# Side-chain substitutions in a minibinder against a colicin D immunity domain

The target is a colicin D immunity protein domain-containing protein from Clostridia, possibly just one domain of it: MDGIKFKKEILNQIRRYLKGEITKEEYYDIAEPFYSEYADCCNDEIFKNKFFETVVNACIYYIDEPGLTPEIKEKEFYKELNYAYKELEKLK

The starting design is a 64-residue minibinder: SLEVEILRDIKTEALRLKILVERMHEAGEITDEEAERLYNILKDIYFDALDARYRVIREERARQ

Folding the sequences together gives this model.
């Protein structure tokens, strides 16, 4: 896996979620092991830092955070990943 | 396994603490330098725990 393919696949995973092809939970089941295995193949630290600031922050809507309803969690996760997609696509 | 769950908990707590650091910084309760240092420590913990967790998962699957 090279760094260009790494970034393309990160964007593809987010796009699959945004299109409704996979759920929030399925996204994390795919994205976490993928990032863990292949992130070292990518030396673009700007892209990886942006991913950490956006996609990883959105994980709060996946974990069991008290005070948030399931409806709010779904809405905010979609909003955050849509923002993340736009930002990461600029950096590819 | 217990290892996998502990590493998940470490990863999750690092993220919760990172968000708390962001809130404290926004409220002016810590300096820019303190926030940056804590952010980088928590980022390292998060990814180290994530990587360790998935290494353990892969090793457990290879034994099955």
């Amino acid at each position: 896996m090279d760094g260009i393919k790494f970034k393309k696949e990160i964007l593809n995973q987010i796009r699959r979620y945004l299109k409704g092809e996979i759920t929030k939970e399925e996204y994390y089941d795919i994205a976490e092991p993928f990032y863990s295995e292949y992130a070292d193949c990518c030396n673009d630290e700007i892209f990886k830092n942006k991913f950490f600031e956006t996609v990883v922050n959105a994980c709060i809507y996946y974990i069991d955070e008290p005070g948030l309803t399931p409806e709010i969690k779904e809405k905010e996760f979609y909003k955050e990943l849509n923002y993340a997609y736009k930002e990461l696509e600029k950096l590819k | 396994s217990l290892e996998v769950e502990i590493l998940r908990d470490i990863k999750t707590e690092a993220l919760r603490l990172k968000i708390l650091v962001e809130r404290m910084h926004e409220a002016g309760e810590i300096t820019d330098e303190e926030a940056e240092r804590l952010y980088n420590i928590l980022k390292d913990i998060y990814f180290d725990a994530l990587d360790a967790r998935y290494r353990v998962i892969r090793e457990e699957r290879a034994r099955q």

Two binder helices face a mostly helical site on the target, which includes hydrophobic Phe52, Val56, Ile60 and Ile63, polar Ser36, Asn49 and Asn57, and acidic Glu32. Every structure here is predicted, and every outcome is inferred from those models without any measurement. Each round modifies the reference, meaning the best design so far.

## Round 1

Q: Binder Thr12, in helix 1, rests against target Ile63. What does Thr12Asp do?

A: It is predicted to improve binding greatly and becomes the reference. Asp12 still touches Ile63, while binder Arg16 loses its salt bridge to target Glu65. These contacts do not explain the gain.

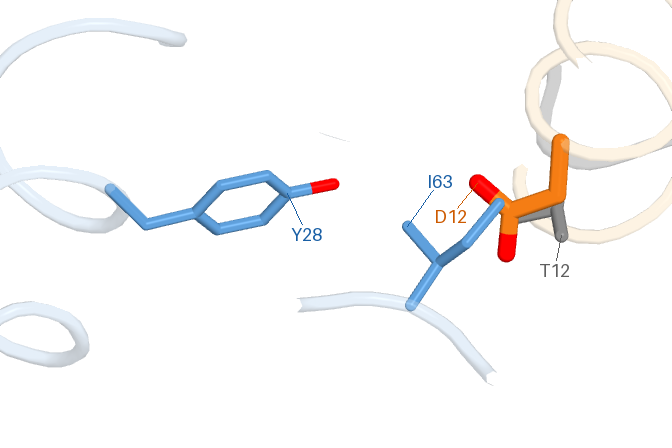
Thr12Asp with target Tyr28 and Ile63, showing the old side chain in gray, the new in orange and target residues in blue. These views use one predicted model apiece and draw its polar contacts as dashes; the text counts only contacts that most of the models share.

## Round 2

Q: In helix 2, binder Lys43 hydrogen-bonds to target Asn49 and lies against Phe52. How does Lys43Tyr fare?

A: It underperforms severely in silico and is dropped. The binder can no longer be placed reliably. A rigid ring probably cannot reproduce lysine's combination of flexible stem and hydrogen-bonding tip.

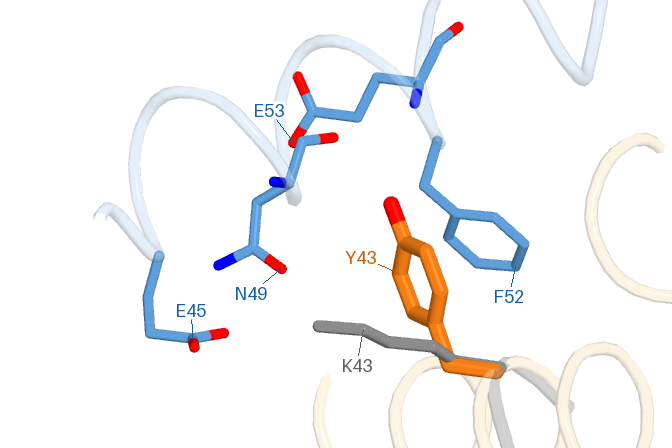
Lys43Tyr, laid onto the earlier design's pose, with target Asn49, Phe52 and Glu53.

## Round 3

Q: Binder Lys11, in helix 1, forms a salt bridge with target Glu32 and a hydrogen bond with Tyr28. What follows from Lys11Glu?

A: It is predicted to impair binding, so lysine stays. Glu11 puts a negative charge beside Glu32, suggesting repulsion. Binder Arg8 gains a salt bridge to Glu32, apparently without making up the loss.

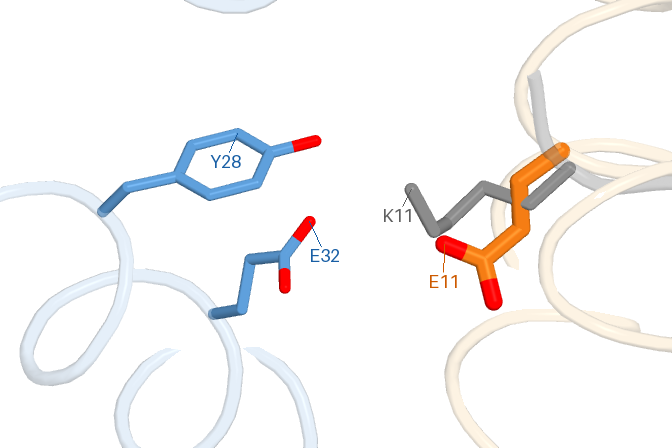
Lys11Glu with target Tyr28 and Glu32.

## Round 4

Q: Binder Tyr54, in helix 2, covers target Glu32 and Pro33 and hydrogen-bonds to Glu32. What is the effect of Tyr54Asp?

A: It is predicted to be strongly deleterious and is discarded. No dependable bound arrangement emerges. Aspartate removes the ring's broad surface and would bring an acid near Glu32; either could contribute.

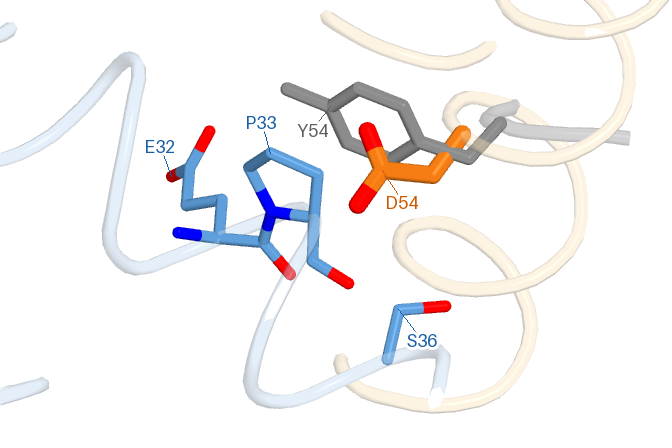
Tyr54Asp with target Glu32, Pro33 and Ser36.

## Round 5

Q: Binder Leu42, in helix 2, has no consistent contact with the target. What happens with Leu42Trp?

A: It is predicted to destabilize the complex greatly, and leucine is kept. The binder's placement becomes uncertain. Interface contacts offer no explanation, though the bulky indole may disturb packing between the binder's own helices.

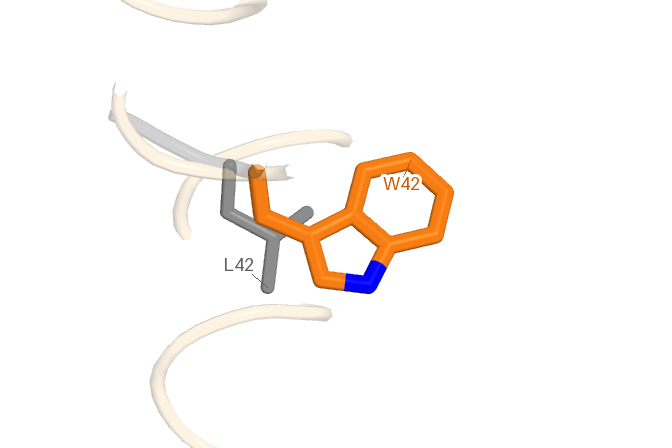
Leu42Trp, with no target residue close enough to draw.

## Round 6

Q: In helix 1, binder Lys18 and Glu22 both hydrogen-bond to target Asn57, and Lys18 also touches target Phe52. How does Lys18Phe/Glu22Leu compare?

A: It underperforms by a wide margin in silico and is set aside. The model finds no convincing way to seat it. Neither new side chain can hydrogen-bond to Asn57, a plausible cause, although their effects cannot be separated.

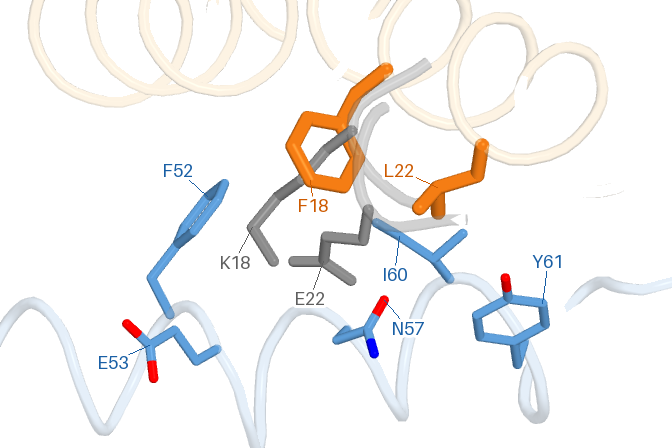
Lys18Phe/Glu22Leu with target Phe52, Asn57 and Ile60.

## Round 7

Q: Binder Tyr39, in helix 2, leans on target Phe52. What does Tyr39Met do?

A: The variant is predicted to bind more tightly and becomes the reference. Met39 only grazes Phe52, while binder Ile19 gains contact with target Asn57. A slimmer side chain may let the neighboring interface settle more closely.

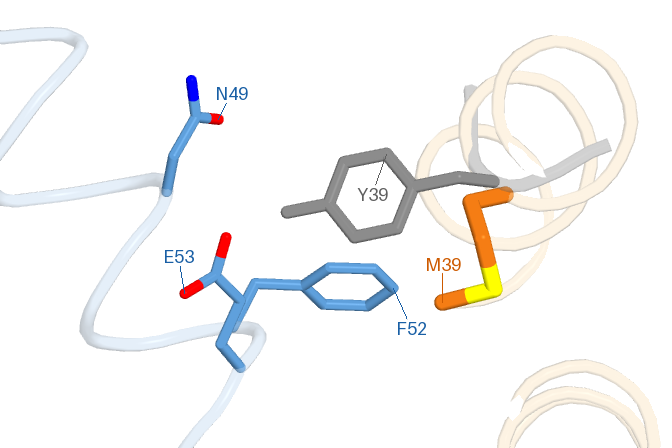
Tyr39Met with target Asn49, Phe52 and Glu53.

## Round 8

Q: Binder Met39 makes only light contact with target Phe52. How does Met39Leu fare?

A: It is predicted to be neutral, so methionine remains. Leu39 brushes Phe52 just as lightly, suggesting that either medium-sized nonpolar side chain serves here.

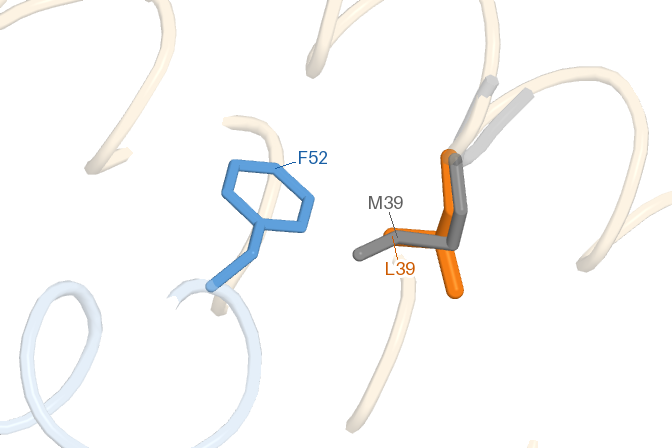
Met39Leu with target Phe52.

## Round 9

Q: Binder Lys11 engages target Tyr28 and Glu32, while binder Met39 skims target Phe52. What follows from Lys11Glu/Met39Arg?

A: The pair is predicted to impair binding severely and is dropped. Arg39 lies against Phe52 and forms a salt bridge with target Glu53, and binder Arg53 gains one with Glu32. However, Glu11 again faces a like charge. Round 3 suggests that this contributes, but the effect of Arg39 alone is unknown.

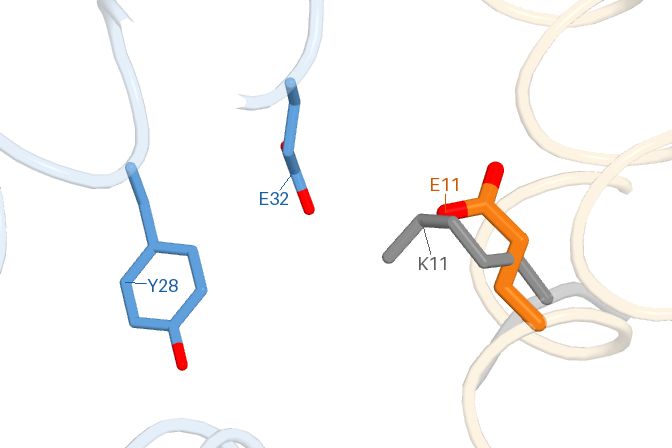
Lys11Glu with target Tyr28 and Glu32.

## Round 10

Q: Binder Lys18 touches target Phe52 and hydrogen-bonds to its backbone and to target Asn57, which binder Glu22 also bonds. What happens with Lys18Leu/Glu22Leu?

A: The variant is predicted to bind far more weakly and is not kept. Its position on the target is unresolved. Since leucine fares much like phenylalanine at position 18, lost polar contacts seem likelier than ring bulk as the cause. Both pairs include Glu22Leu, so neither position can be singled out.

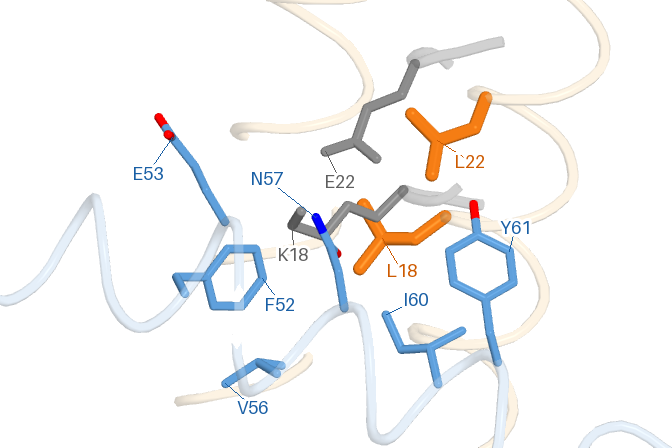
Lys18Leu/Glu22Leu with target Phe52, Val56 and Asn57.

## Round 11

Q: Binder Leu15, in helix 1, sits against target Val56, Cys59 and Ile60. What is the effect of Leu15His?

A: It is predicted to be highly deleterious, and leucine stays. No reliable complex is modelled. Histidine's polar ring is probably a poor match for this nonpolar patch.

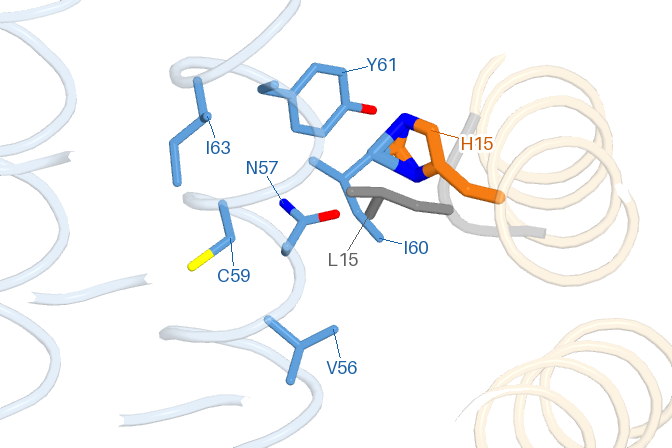
Leu15His with target Val56, Cys59, Ile60 and Ile63.

## Round 12

Q: Binder Ile19, in helix 1, contacts target Asn57 and Ile60. How does Ile19Arg compare?

A: It performs about equally in silico, leaving the reference unchanged. Arg19 keeps both contacts and hydrogen-bonds to the backbone of Asn57. Its hydrocarbon stem may stand in for isoleucine, with the new bond perhaps offset by the cost of restraining a long, charged chain.

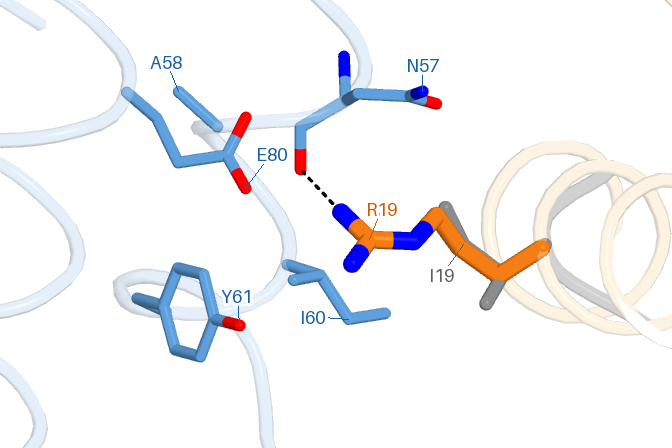
Ile19Arg with target Asn57, Ile60 and Tyr61.

## Round 13

Q: Binder Glu22 hydrogen-bonds to target Asn57, and binder Arg53, in helix 2, just reaches target Glu32. What does Glu22Gln/Arg53Lys do?

A: It is predicted to stabilize the complex, and both substitutions enter the reference. Gln22 preserves the bond to Asn57, while Lys53 forms a salt bridge with Glu32. That bridge may help, as may shedding a negative charge near an acidic site, but neither substitution is tested alone.

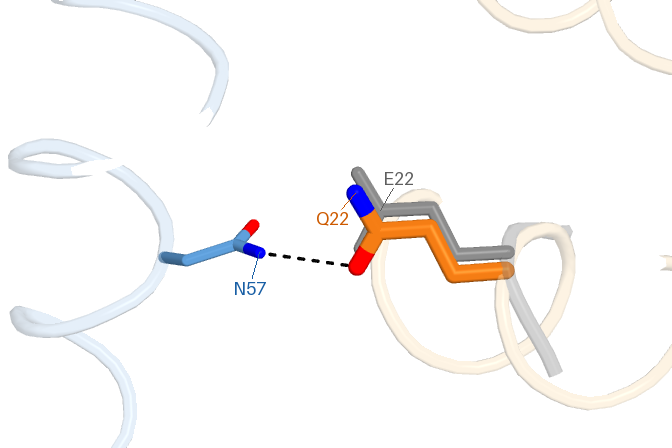
Glu22Gln with target Asn57.

## Round 14

Q: Binder Tyr46, in helix 2, lies across target Phe52 and Val56. How does Tyr46Val fare?

A: It is predicted to impair binding greatly and is discarded. Val46 makes no lasting target contact, and binder Lys11 loses its packing against target Glu32. Valine is probably too short to span the gap.

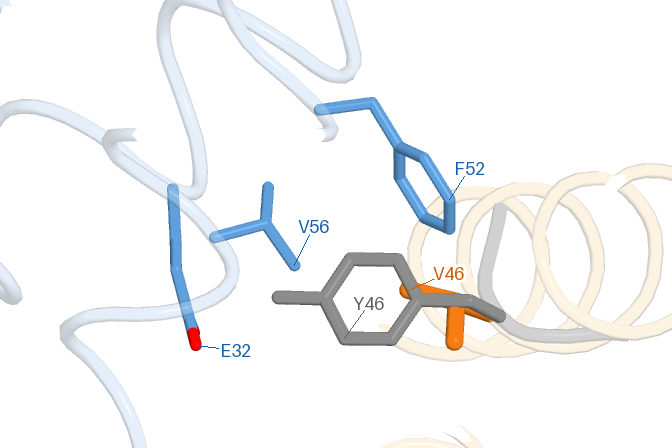
Tyr46Val with target Glu32, Phe52 and Val56.

## Round 15

Q: Binder Tyr54 now contacts target Glu32, Pro33 and Ser36, with a hydrogen bond to Glu32. What follows from Tyr54Phe?

A: The substitution is predicted to be neutral, and tyrosine is retained. Phe54 keeps the packing without the hydrogen bond. Together with round 4, this suggests that the ring matters more than its hydroxyl.

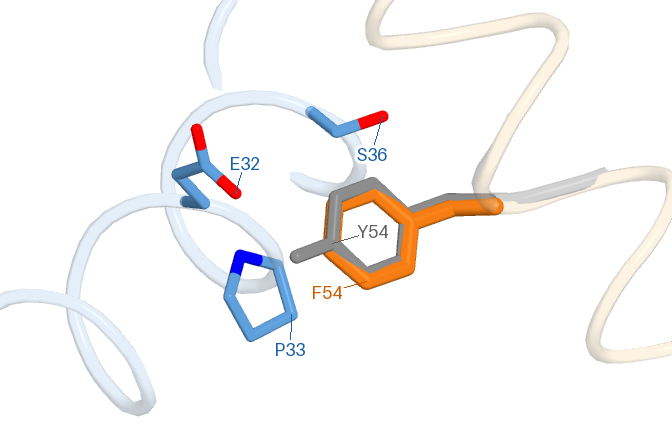
Tyr54Phe with target Glu32, Pro33 and Ser36.

## Round 16

Q: Binder Ile19 rests on target Asn57 and Ile60, and binder Met39 grazes target Phe52. What happens with Ile19Ser/Met39Tyr?

A: The pair underperforms heavily in silico and is dropped. Ser19 scarcely reaches Ile60, and Tyr39 presses on target Phe52 and Glu53. Hydrogen bonds from binder Lys18 to the Phe52 backbone and from binder Gln22 to Asn57 disappear. Round 7 implicates tyrosine, and serine's reduced packing may add to the loss.

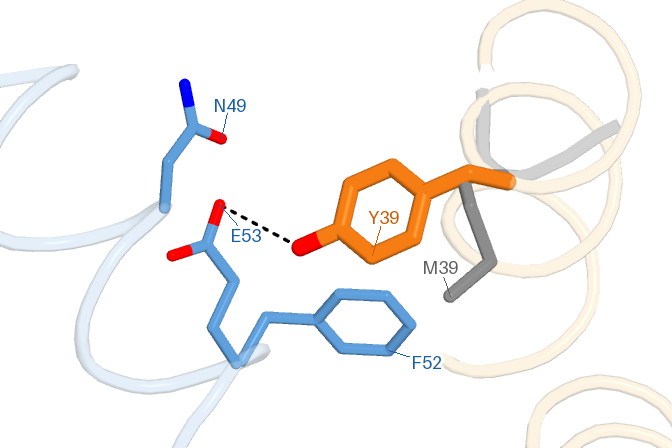
Met39Tyr with target Asn49, Phe52 and Glu53.

## Round 17

Q: Binder Asp12 touches target Ile63, and binder Asp51, in helix 2, hydrogen-bonds to target Ser36. How does Asp12Tyr/Asp51Leu compare?

A: It is predicted to bind much more weakly and is not kept. Both new residues touch the same partners, but the hydrogen bond is gone. Binder Lys11, Leu15 and Leu50 lose packing against target Glu32, Ile63 and Ser36, respectively. Added bulk may shift the helices, though each substitution's share is unknown.

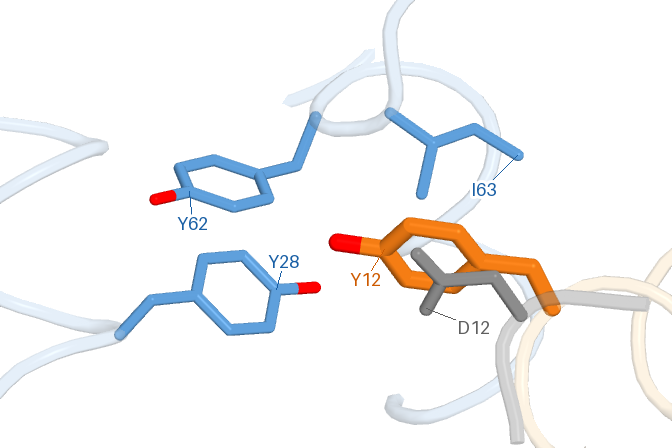
Asp12Tyr with target Tyr28, Tyr62 and Ile63.

## What the predictions favor

The best design overall carries Thr12Asp/Glu22Gln/Tyr39Met/Arg53Lys and far outperforms the start in silico, with a confidently predicted interface.

Its sequence is: SLEVEILRDIKDEALRLKILVQRMHEAGEITDEEAERLMNILKDIYFDALDAKYRVIREERARQ

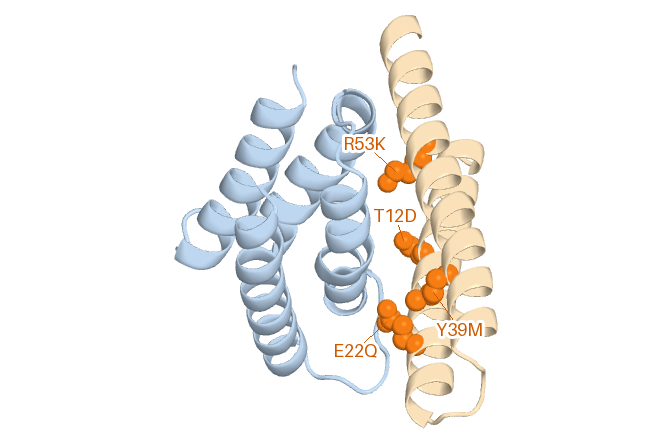
The final complex, with the target in pale blue, the binder in pale orange and side chains that differ from the start as orange spheres.

Against the target's hydrophobic stretch from Phe52 to Ile63, the predictions favor binder Leu15 and a large ring at position 46. Position 19 accepts isoleucine or arginine, both of which reach target Ile60. Binder Phe47 and Leu50 also pack at the interface, but are never varied. Methionine or leucine is preferred to tyrosine at 39, and aspartate to threonine at 12.

Around target Glu32, the predictions favor binder Lys11 and an aromatic ring at 54, along with Lys53, tested only together with Gln22. The best design also keeps hydrogen bonds from binder Lys18 and Gln22 to target Asn57, from binder Lys43 to target Asn49, and from binder Asp51 to target Ser36.

On the binder, the predictions argue against acids at 11 or 54, histidine at 15, a short side chain at 46, tryptophan at 42, tyrosine at 43, and making both 18 and 22 hydrophobic.